Sequence changes in a minibinder against a phospholipid N-methyltransferase

The target was a phospholipid N-methyltransferase from Saccharopolyspora, possibly a single domain of it. The site combined a stretch of beta sheet with a neighbouring helix and loop.

Target sequence: MGTAAGFLWEFVKSPTTTAAVGPSSLSLAEQMVAPIPHRGDPVVVELGPGTGAFTEVIQRRLGGRGRHLALELNPRWSAELGERFPAVESVCANARELPELLRQRELRADVVVSGLPWVAHAPMDGVPLIRLIARSLVPGGAFTQFAYTWTRWAPPARRQLADLRAEFEETVISRTVWRNLPPAVAYLARRPRQAG

Starting binder, 81 residues: MPKKVRLTRRELREIIREAKRLARRDRNNLLRVNLPNSDTFLLVFYNIKTGRSEIYSSDGDIVVEDGDKEVYVDEVLEELE

Structure prediction before any mutation:
Amino acid sequence: MGTAAGFLWEFVKSPTTTAAVGPSSLSLAEQMVAPIPHRGDPVVVELGPGTGAFTEVIQRRLGGRGRHLALELNPRWSAELGERFPAVESVCANARELPELLRQRELRADVVVSGLPWVAHAPMDGVPLIRLIARSLVPGGAFTQFAYTWTRWAPPARRQLADLRAEFEETVISRTVWRNLPPAVAYLARRPRQAG
Amino acid sequence: MPKKVRLTRRELREIIREAKRLARRDRNNLLRVNLPNSDTFLLVFYNIKTGRSEIYSSDGDIVVEDGDKEVYVDEVLEELE
């Protein structure tokens, strides 16, 4: 089993963040939710919540404010998430359905938090997922995703970073969360570029 | 060689102080810091509820001078916050 290829294959088959975000990785979750405003009623979209580790931190940050829409491809996990977090609108959907789901609700996202693997962000018909996300954000909106330290240098990760820089005016990387198992960083991108 | 963003302890304190000031006065929890003679910048988010900052770099890890050595910024943040 090759390291990078085997890892990507296993992640796609089982796109959960449970092993990636344990109790000792609250620092990663804080980095992922940092751009969520402390005031107002922000619209937060969560992609690939898995078992809800980031979901819990997002809910705590919101404190009953705003909206929390979670898109989960696995119908059982989506249903379980909604039962665990009644304030979350948990939708069984592919992340690429985000623009239509927001349009139907007459919403735009203030922040998108992604727990999805790199392969989910890859272009489909020449359109990377991040472009759809950028178009769903308000001006000045933000996107976060995490990456394990060893995968940052692989071609899919470098492509994602390039796509972030192409779609957003600001793209930054957090400090390494060494206590996370495995160690991870958060990518944060904000201020979607205007269509030109 | 991996890039690093090097800060003095005084610079980090000033950054955190400014992030706190913005969060309290302008309801803005974000501070952008442009580094001199570089395209590198930092984004700093101050969490009013926890009293803690999250710092991001557009390129490279952030380290803080500690005598003749450098420590990662999170160690100094734990001390300051």

The binder's fourth strand paired with the target segment running from Glu170 to Arg175, while other residues reached target Ala34, Pro35 and His38. All structures and binding effects were computed, and experiments might show something different. Each design was made from the best one so far, called the reference, and compared with it.

1. Ser57Leu and Asp74Phe were made together. Binder Ser57, in the fourth strand, had shared a backbone hydrogen bond with target Ile173, and Asp74, in the second helix, had rested against target Arg175. Predicted binding was much weaker. The binder could not be placed reliably, and the effects of the two changes could not be separated.

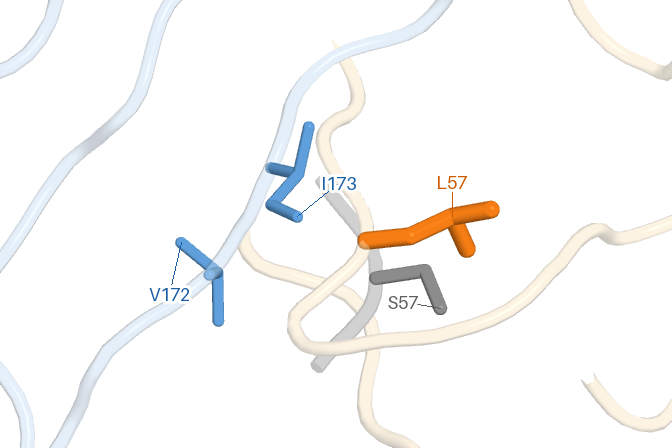
Ser57Leu is overlaid on the reference pose near target Val172 and Ile173, with the old side chain gray, the new one orange and target residues blue. Only one of the repeated predictions is pictured each time, with dashes for its possible hydrogen bonds; the text counts only contacts that most of the models share.

2. Asp74Trp alone put a bulky aromatic group in place of the carboxylate beside target Arg175. Predicted affinity decreased sharply, and no dependable pose emerged. A small acidic residue probably suited the positively charged arginine better.

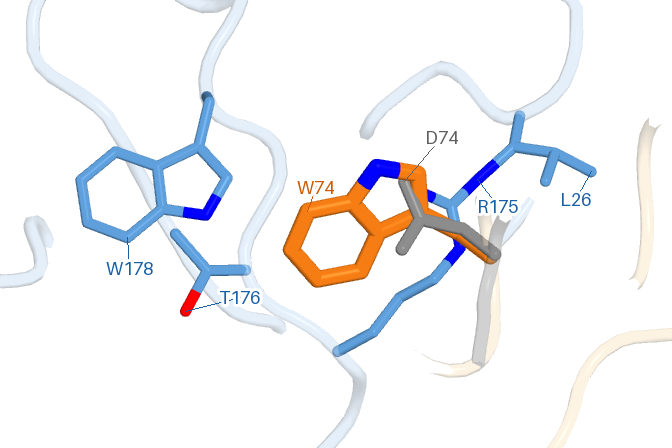
Asp74Trp is shown with target Leu26, Arg175, Thr176 and Trp178.

3. Arg27Gln neutralized a binder loop residue that had only grazed target Arg39. Predicted binding was essentially unchanged, and the reference was retained. Glutamine lay more fully against Arg39, but that contact apparently added little.

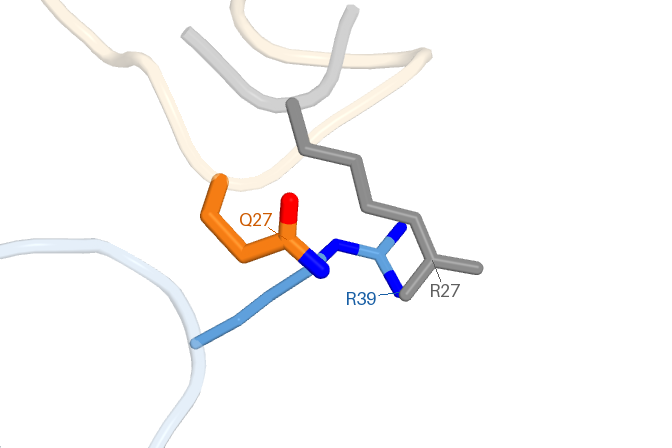
Arg27Gln is shown beside target Arg39.

4. Tyr56Pro altered the binder's fourth strand. The tyrosine had hydrogen-bonded to the backbone of target Gln31 and nestled among target Ala34, Val172, Ile173, Ser174 and Leu188. The design was far inferior by the score and lacked a reliable pose. Loss of the ring and hydroxyl was a likely cause, and proline, which has no backbone NH, may also have distorted the strand.

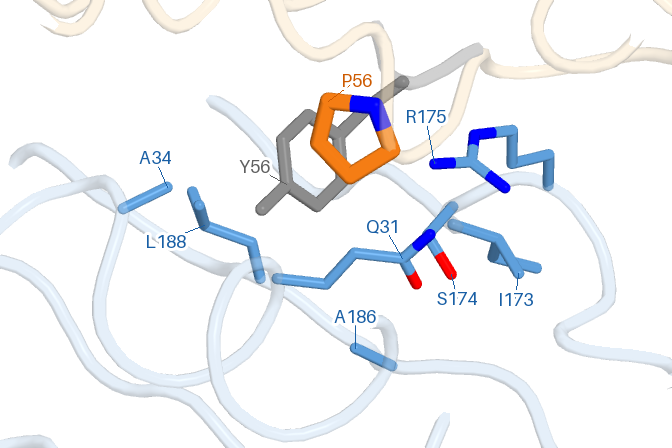
Tyr56Pro is overlaid on the reference pose near target Gln31, Ala34, Ile173 and Leu188.

5. Phe45Arg introduced a charge into the third strand, where phenylalanine had covered target Ala34, Pro35 and Leu188. Predicted affinity stayed about level, and the change was not kept. Arginine found no consistent partner and the binder adopted a different pose, so the result did not show that this hydrophobic patch accepted a charge.

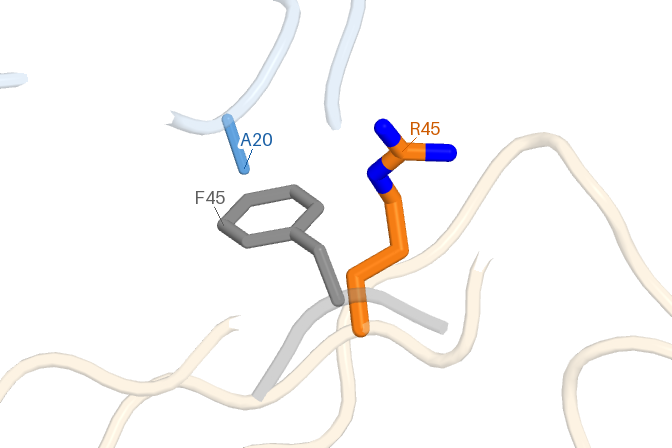
Phe45Arg is shown with target Ala20, the earlier binder overlaid on the new pose.

6. Phe45Tyr added a hydroxyl to the ring facing target Ala34, Pro35 and Leu188, while Tyr56Asn shortened the residue that had reached target Gln31 and Val172. Predicted binding was far weaker, with no trustworthy placement. Losing the ring at binder position 56 could have been enough, although neither change was isolated.

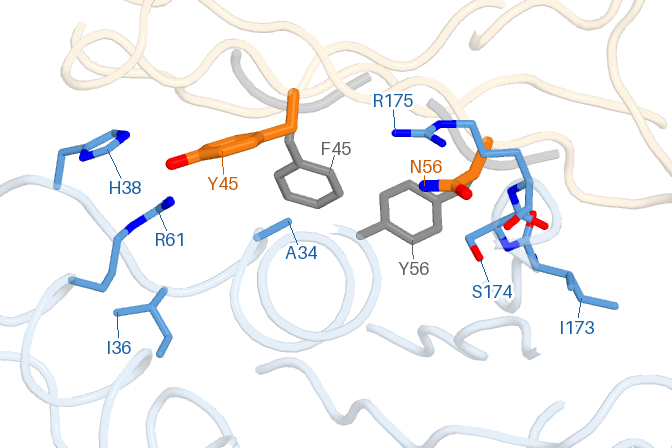
Tyr56Asn and Phe45Tyr are overlaid on the reference pose near target Ala34, His38 and Ile173.

7. Asp74Tyr replaced the helix aspartate lying against target Arg175. A large decrease in predicted affinity followed, and the pose was uncertain. As with tryptophan, the lost charge, the added bulk or both may have been responsible.

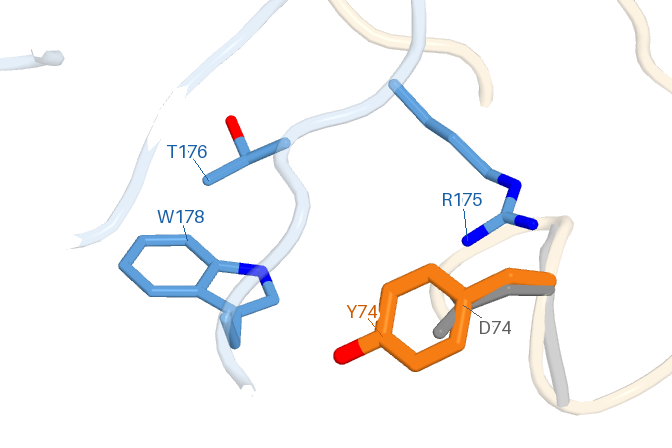
Asp74Tyr is overlaid on the reference pose near target Arg175, Thr176 and Trp178.

8. Asn29Thr, in a loop, and Asn47Tyr, in the third strand, replaced two binder residues that had touched target His38. By the score, the pair was far inferior. No reliable pose was available to explain why, though disturbed packing around the histidine was plausible.

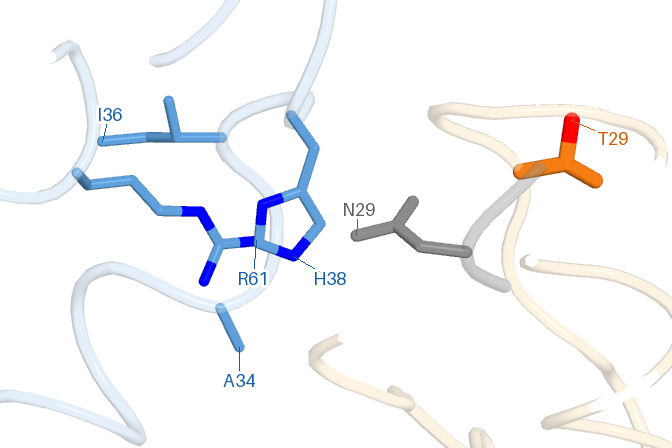
Asn29Thr is overlaid on the reference pose near target Ala34, Ile36, His38 and Arg61.

9. Tyr56Ser removed the ring between target Ala34 and Val172, and Ser58His enlarged a loop residue whose backbone had hydrogen-bonded to target Arg165. Predicted binding was much weaker, and the binder's position was unresolved. Serine probably could not fill the tyrosine's space, while the histidine's contribution remained unknown.

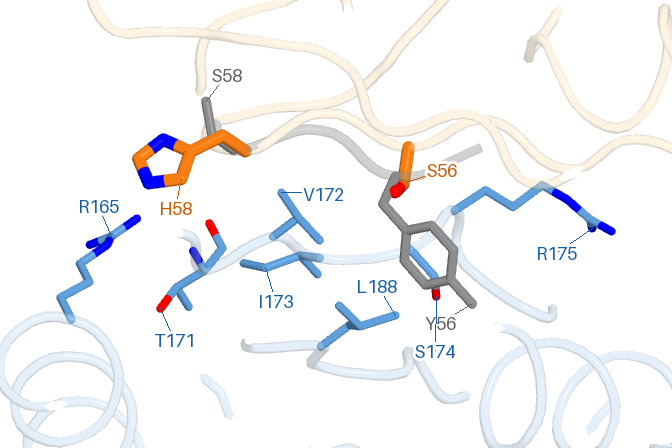
Tyr56Ser and Ser58His are overlaid on the reference pose near target Arg165, Val172 and Leu188.

10. Arg32Met changed the second-strand residue that had formed a salt bridge with target Glu170. Predicted affinity decreased greatly, and no dependable pose was found. Because methionine is also long but is uncharged, the result suggested that the charge pairing mattered.

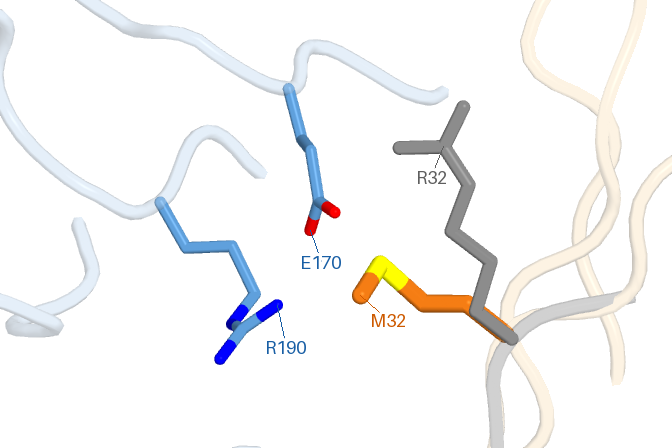
Arg32Met is overlaid on the reference pose near target Glu170 and Arg190.

11. Ser57Phe enlarged the strand residue whose backbone had paired with target Ile173. The design was inferior by the score and could not be placed with confidence. Phenylalanine can make the same backbone bond, so its bulk may have hindered the strands' approach.

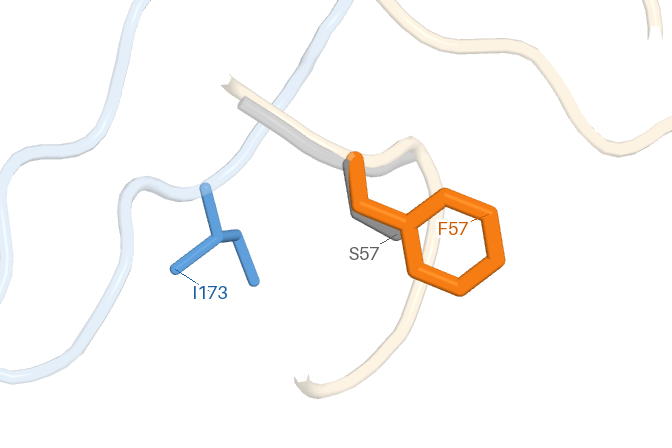
Ser57Phe is overlaid on the reference pose beside target Ile173.

12. Ile48Pro was combined with Asp61Glu. Binder Ile48, in a loop, had touched target His38 and hydrogen-bonded to it through the backbone, while Asp61, in the fifth strand, had brushed target Thr176. Predicted binding was stronger, and this design became the reference. In a shifted pose, Pro48 lay against His38 without the hydrogen bond, and Glu61 still scarcely reached Thr176. Proline may have stiffened the loop, but neither change could be credited alone.

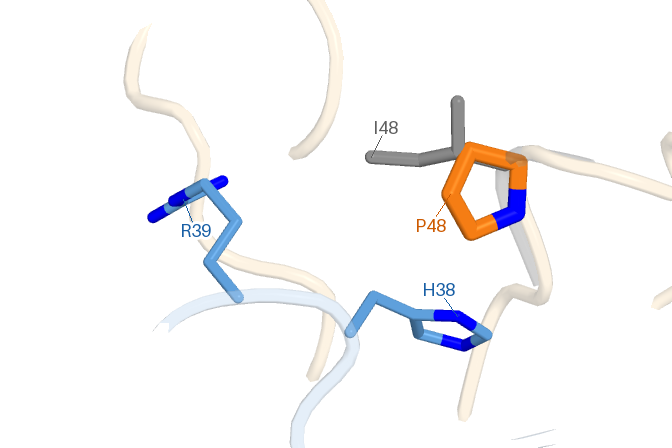
Ile48Pro is shown with target His38 and Arg39.

13. Tyr56His substituted a smaller, more polar ring for the tyrosine, which had kept its bond to target Gln31 and its contacts around Val172 and Leu188. Predicted affinity decreased steeply, leaving no reliable pose. An aromatic ring alone seemed insufficient without tyrosine's size or hydroxyl.

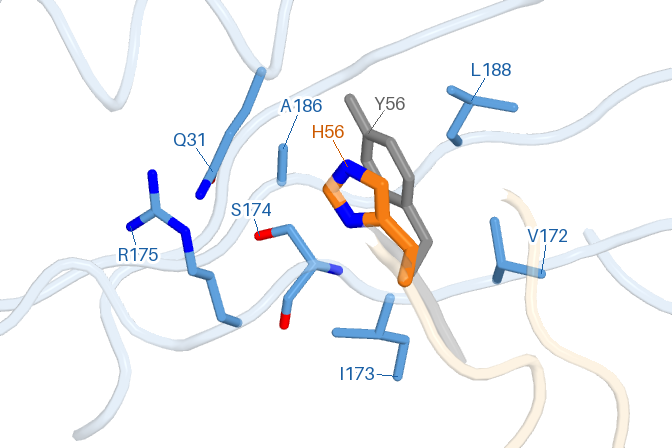
Tyr56His is overlaid on the reference pose near target Gln31, Val172 and Leu188.

14. Glu54Gly removed a fourth-strand side chain that lay against target Ala34 in the reference. The result was far inferior by the score. The binder took a different pose, with glycine only skimming target Arg190. Lost packing and a more flexible strand were both possible causes.

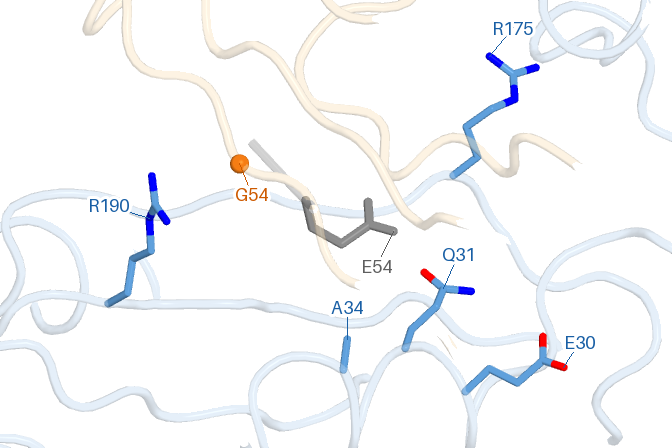
Glu54Gly is shown with target Glu30, Ala34, Arg175 and Arg190.

15. Arg27Glu reversed the charge of a loop residue that now lay against target Arg39, hydrogen-bonding to it through the backbone despite their like charges. Predicted binding was about the same, and the reference stood. The pose shifted and glutamate made only marginal contact with Arg39, so any relief of repulsion may have been offset by lost contact.

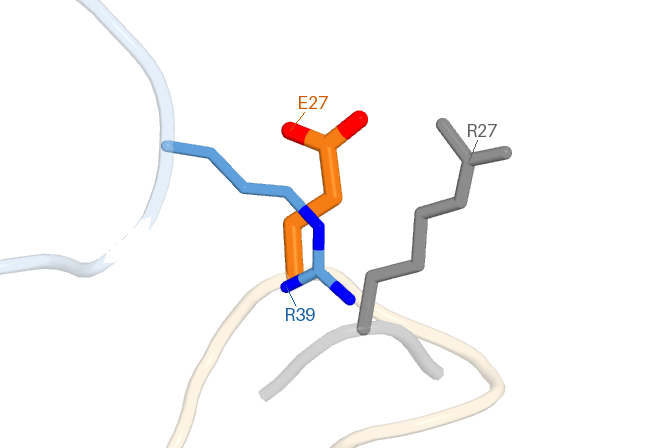
Arg27Glu is shown beside target Arg39.

16. Asn47Thr put a branched side chain where the third-strand asparagine had met target His38. Predicted binding was weaker. Threonine left His38 and only grazed target Arg61. Elsewhere, binder Asp26 gained a salt bridge with target Arg39 and binder Glu61 a hydrogen bond to target Thr176, but these apparently did not compensate.

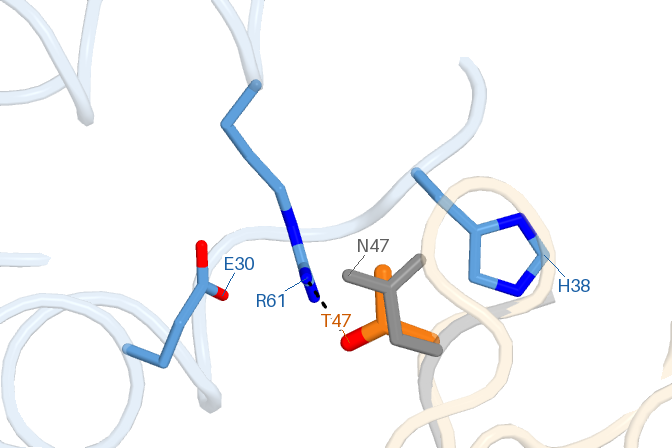
Asn47Thr is shown with target Glu30, His38 and Arg61.

17. Arg27Ala trimmed the loop arginine that had touched and hydrogen-bonded to target Arg39. Predicted affinity hardly moved, and the change was not adopted. In a shifted pose, alanine still touched Arg39 and shared a backbone hydrogen bond with target His38, suggesting that the long side chain was dispensable.

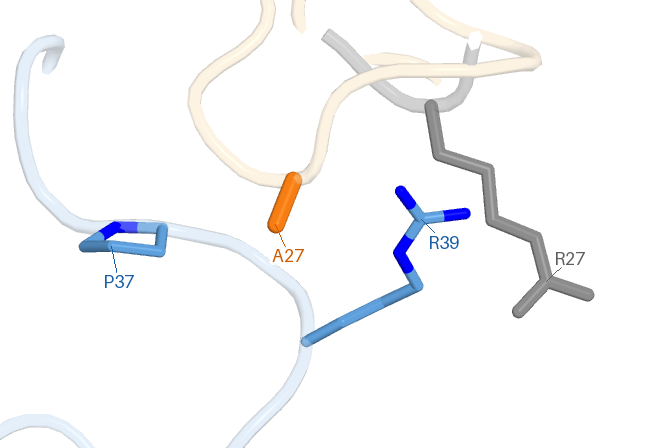
Arg27Ala is shown with target Pro37 and Arg39, the earlier binder overlaid on the new pose.

18. Lys49Glu reversed the charge of a binder loop residue at the fringe of target Arg60 and Arg61. Predicted affinity increased, and the change was kept. The pose shifted, and glutamate only brushed target His38. Direct contacts did not explain the gain, which may have come from removing a positive charge near the arginines.

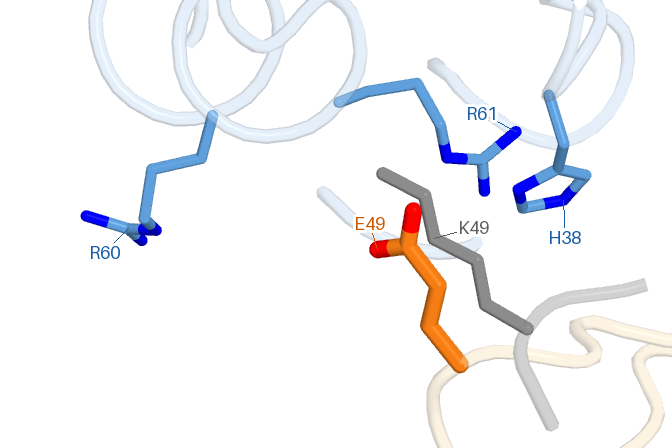
Lys49Glu is shown with target His38, Arg60 and Arg61.

Design 18 was the best overall. It carried Ile48Pro, Lys49Glu and Asp61Glu, had a confidently modelled interface, and was predicted to bind far more strongly than the starting binder.

Final sequence: MPKKVRLTRRELREIIREAKRLARRDRNNLLRVNLPNSDTFLLVFYNPETGRSEIYSSDGEIVVEDGDKEVYVDEVLEELE

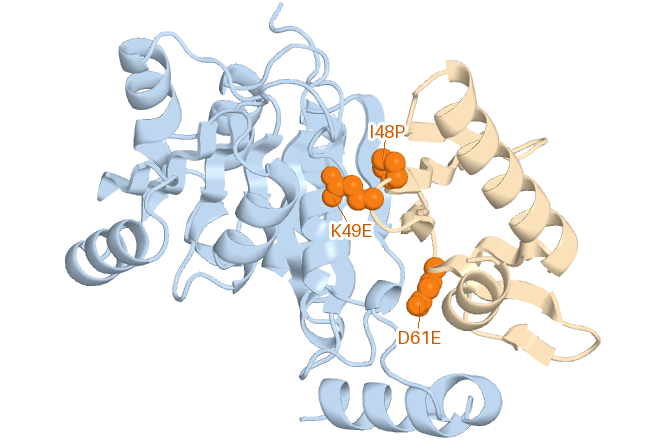
The final complex is shown with the target pale blue, the binder pale orange and the side chains that differ from the start as orange spheres.

The predictions favored a binder strand paired with target Ile173, with a small serine at binder position 57 and tyrosine at 56 to span the target's helix and sheet and reach the backbone of Gln31. Binder Phe41, Leu43 and Phe45 covered the adjoining nonpolar surface, although Phe45 could be replaced at little predicted cost in a different pose. Complementary charges flanked this core: binder Arg32 paired with target Glu170, and binder Glu54 and Asp74 with target Arg175.

Near target His38, the predictions favored asparagine over threonine at binder position 47, glutamate over lysine at 49, and proline at 48, which was tested only together with Glu61. Position 27 tolerated varied side chains. The changes they disfavored were replacement of Tyr56, loss of the charge at 32, glycine at 54, and bulky aromatic residues at 57 or 74.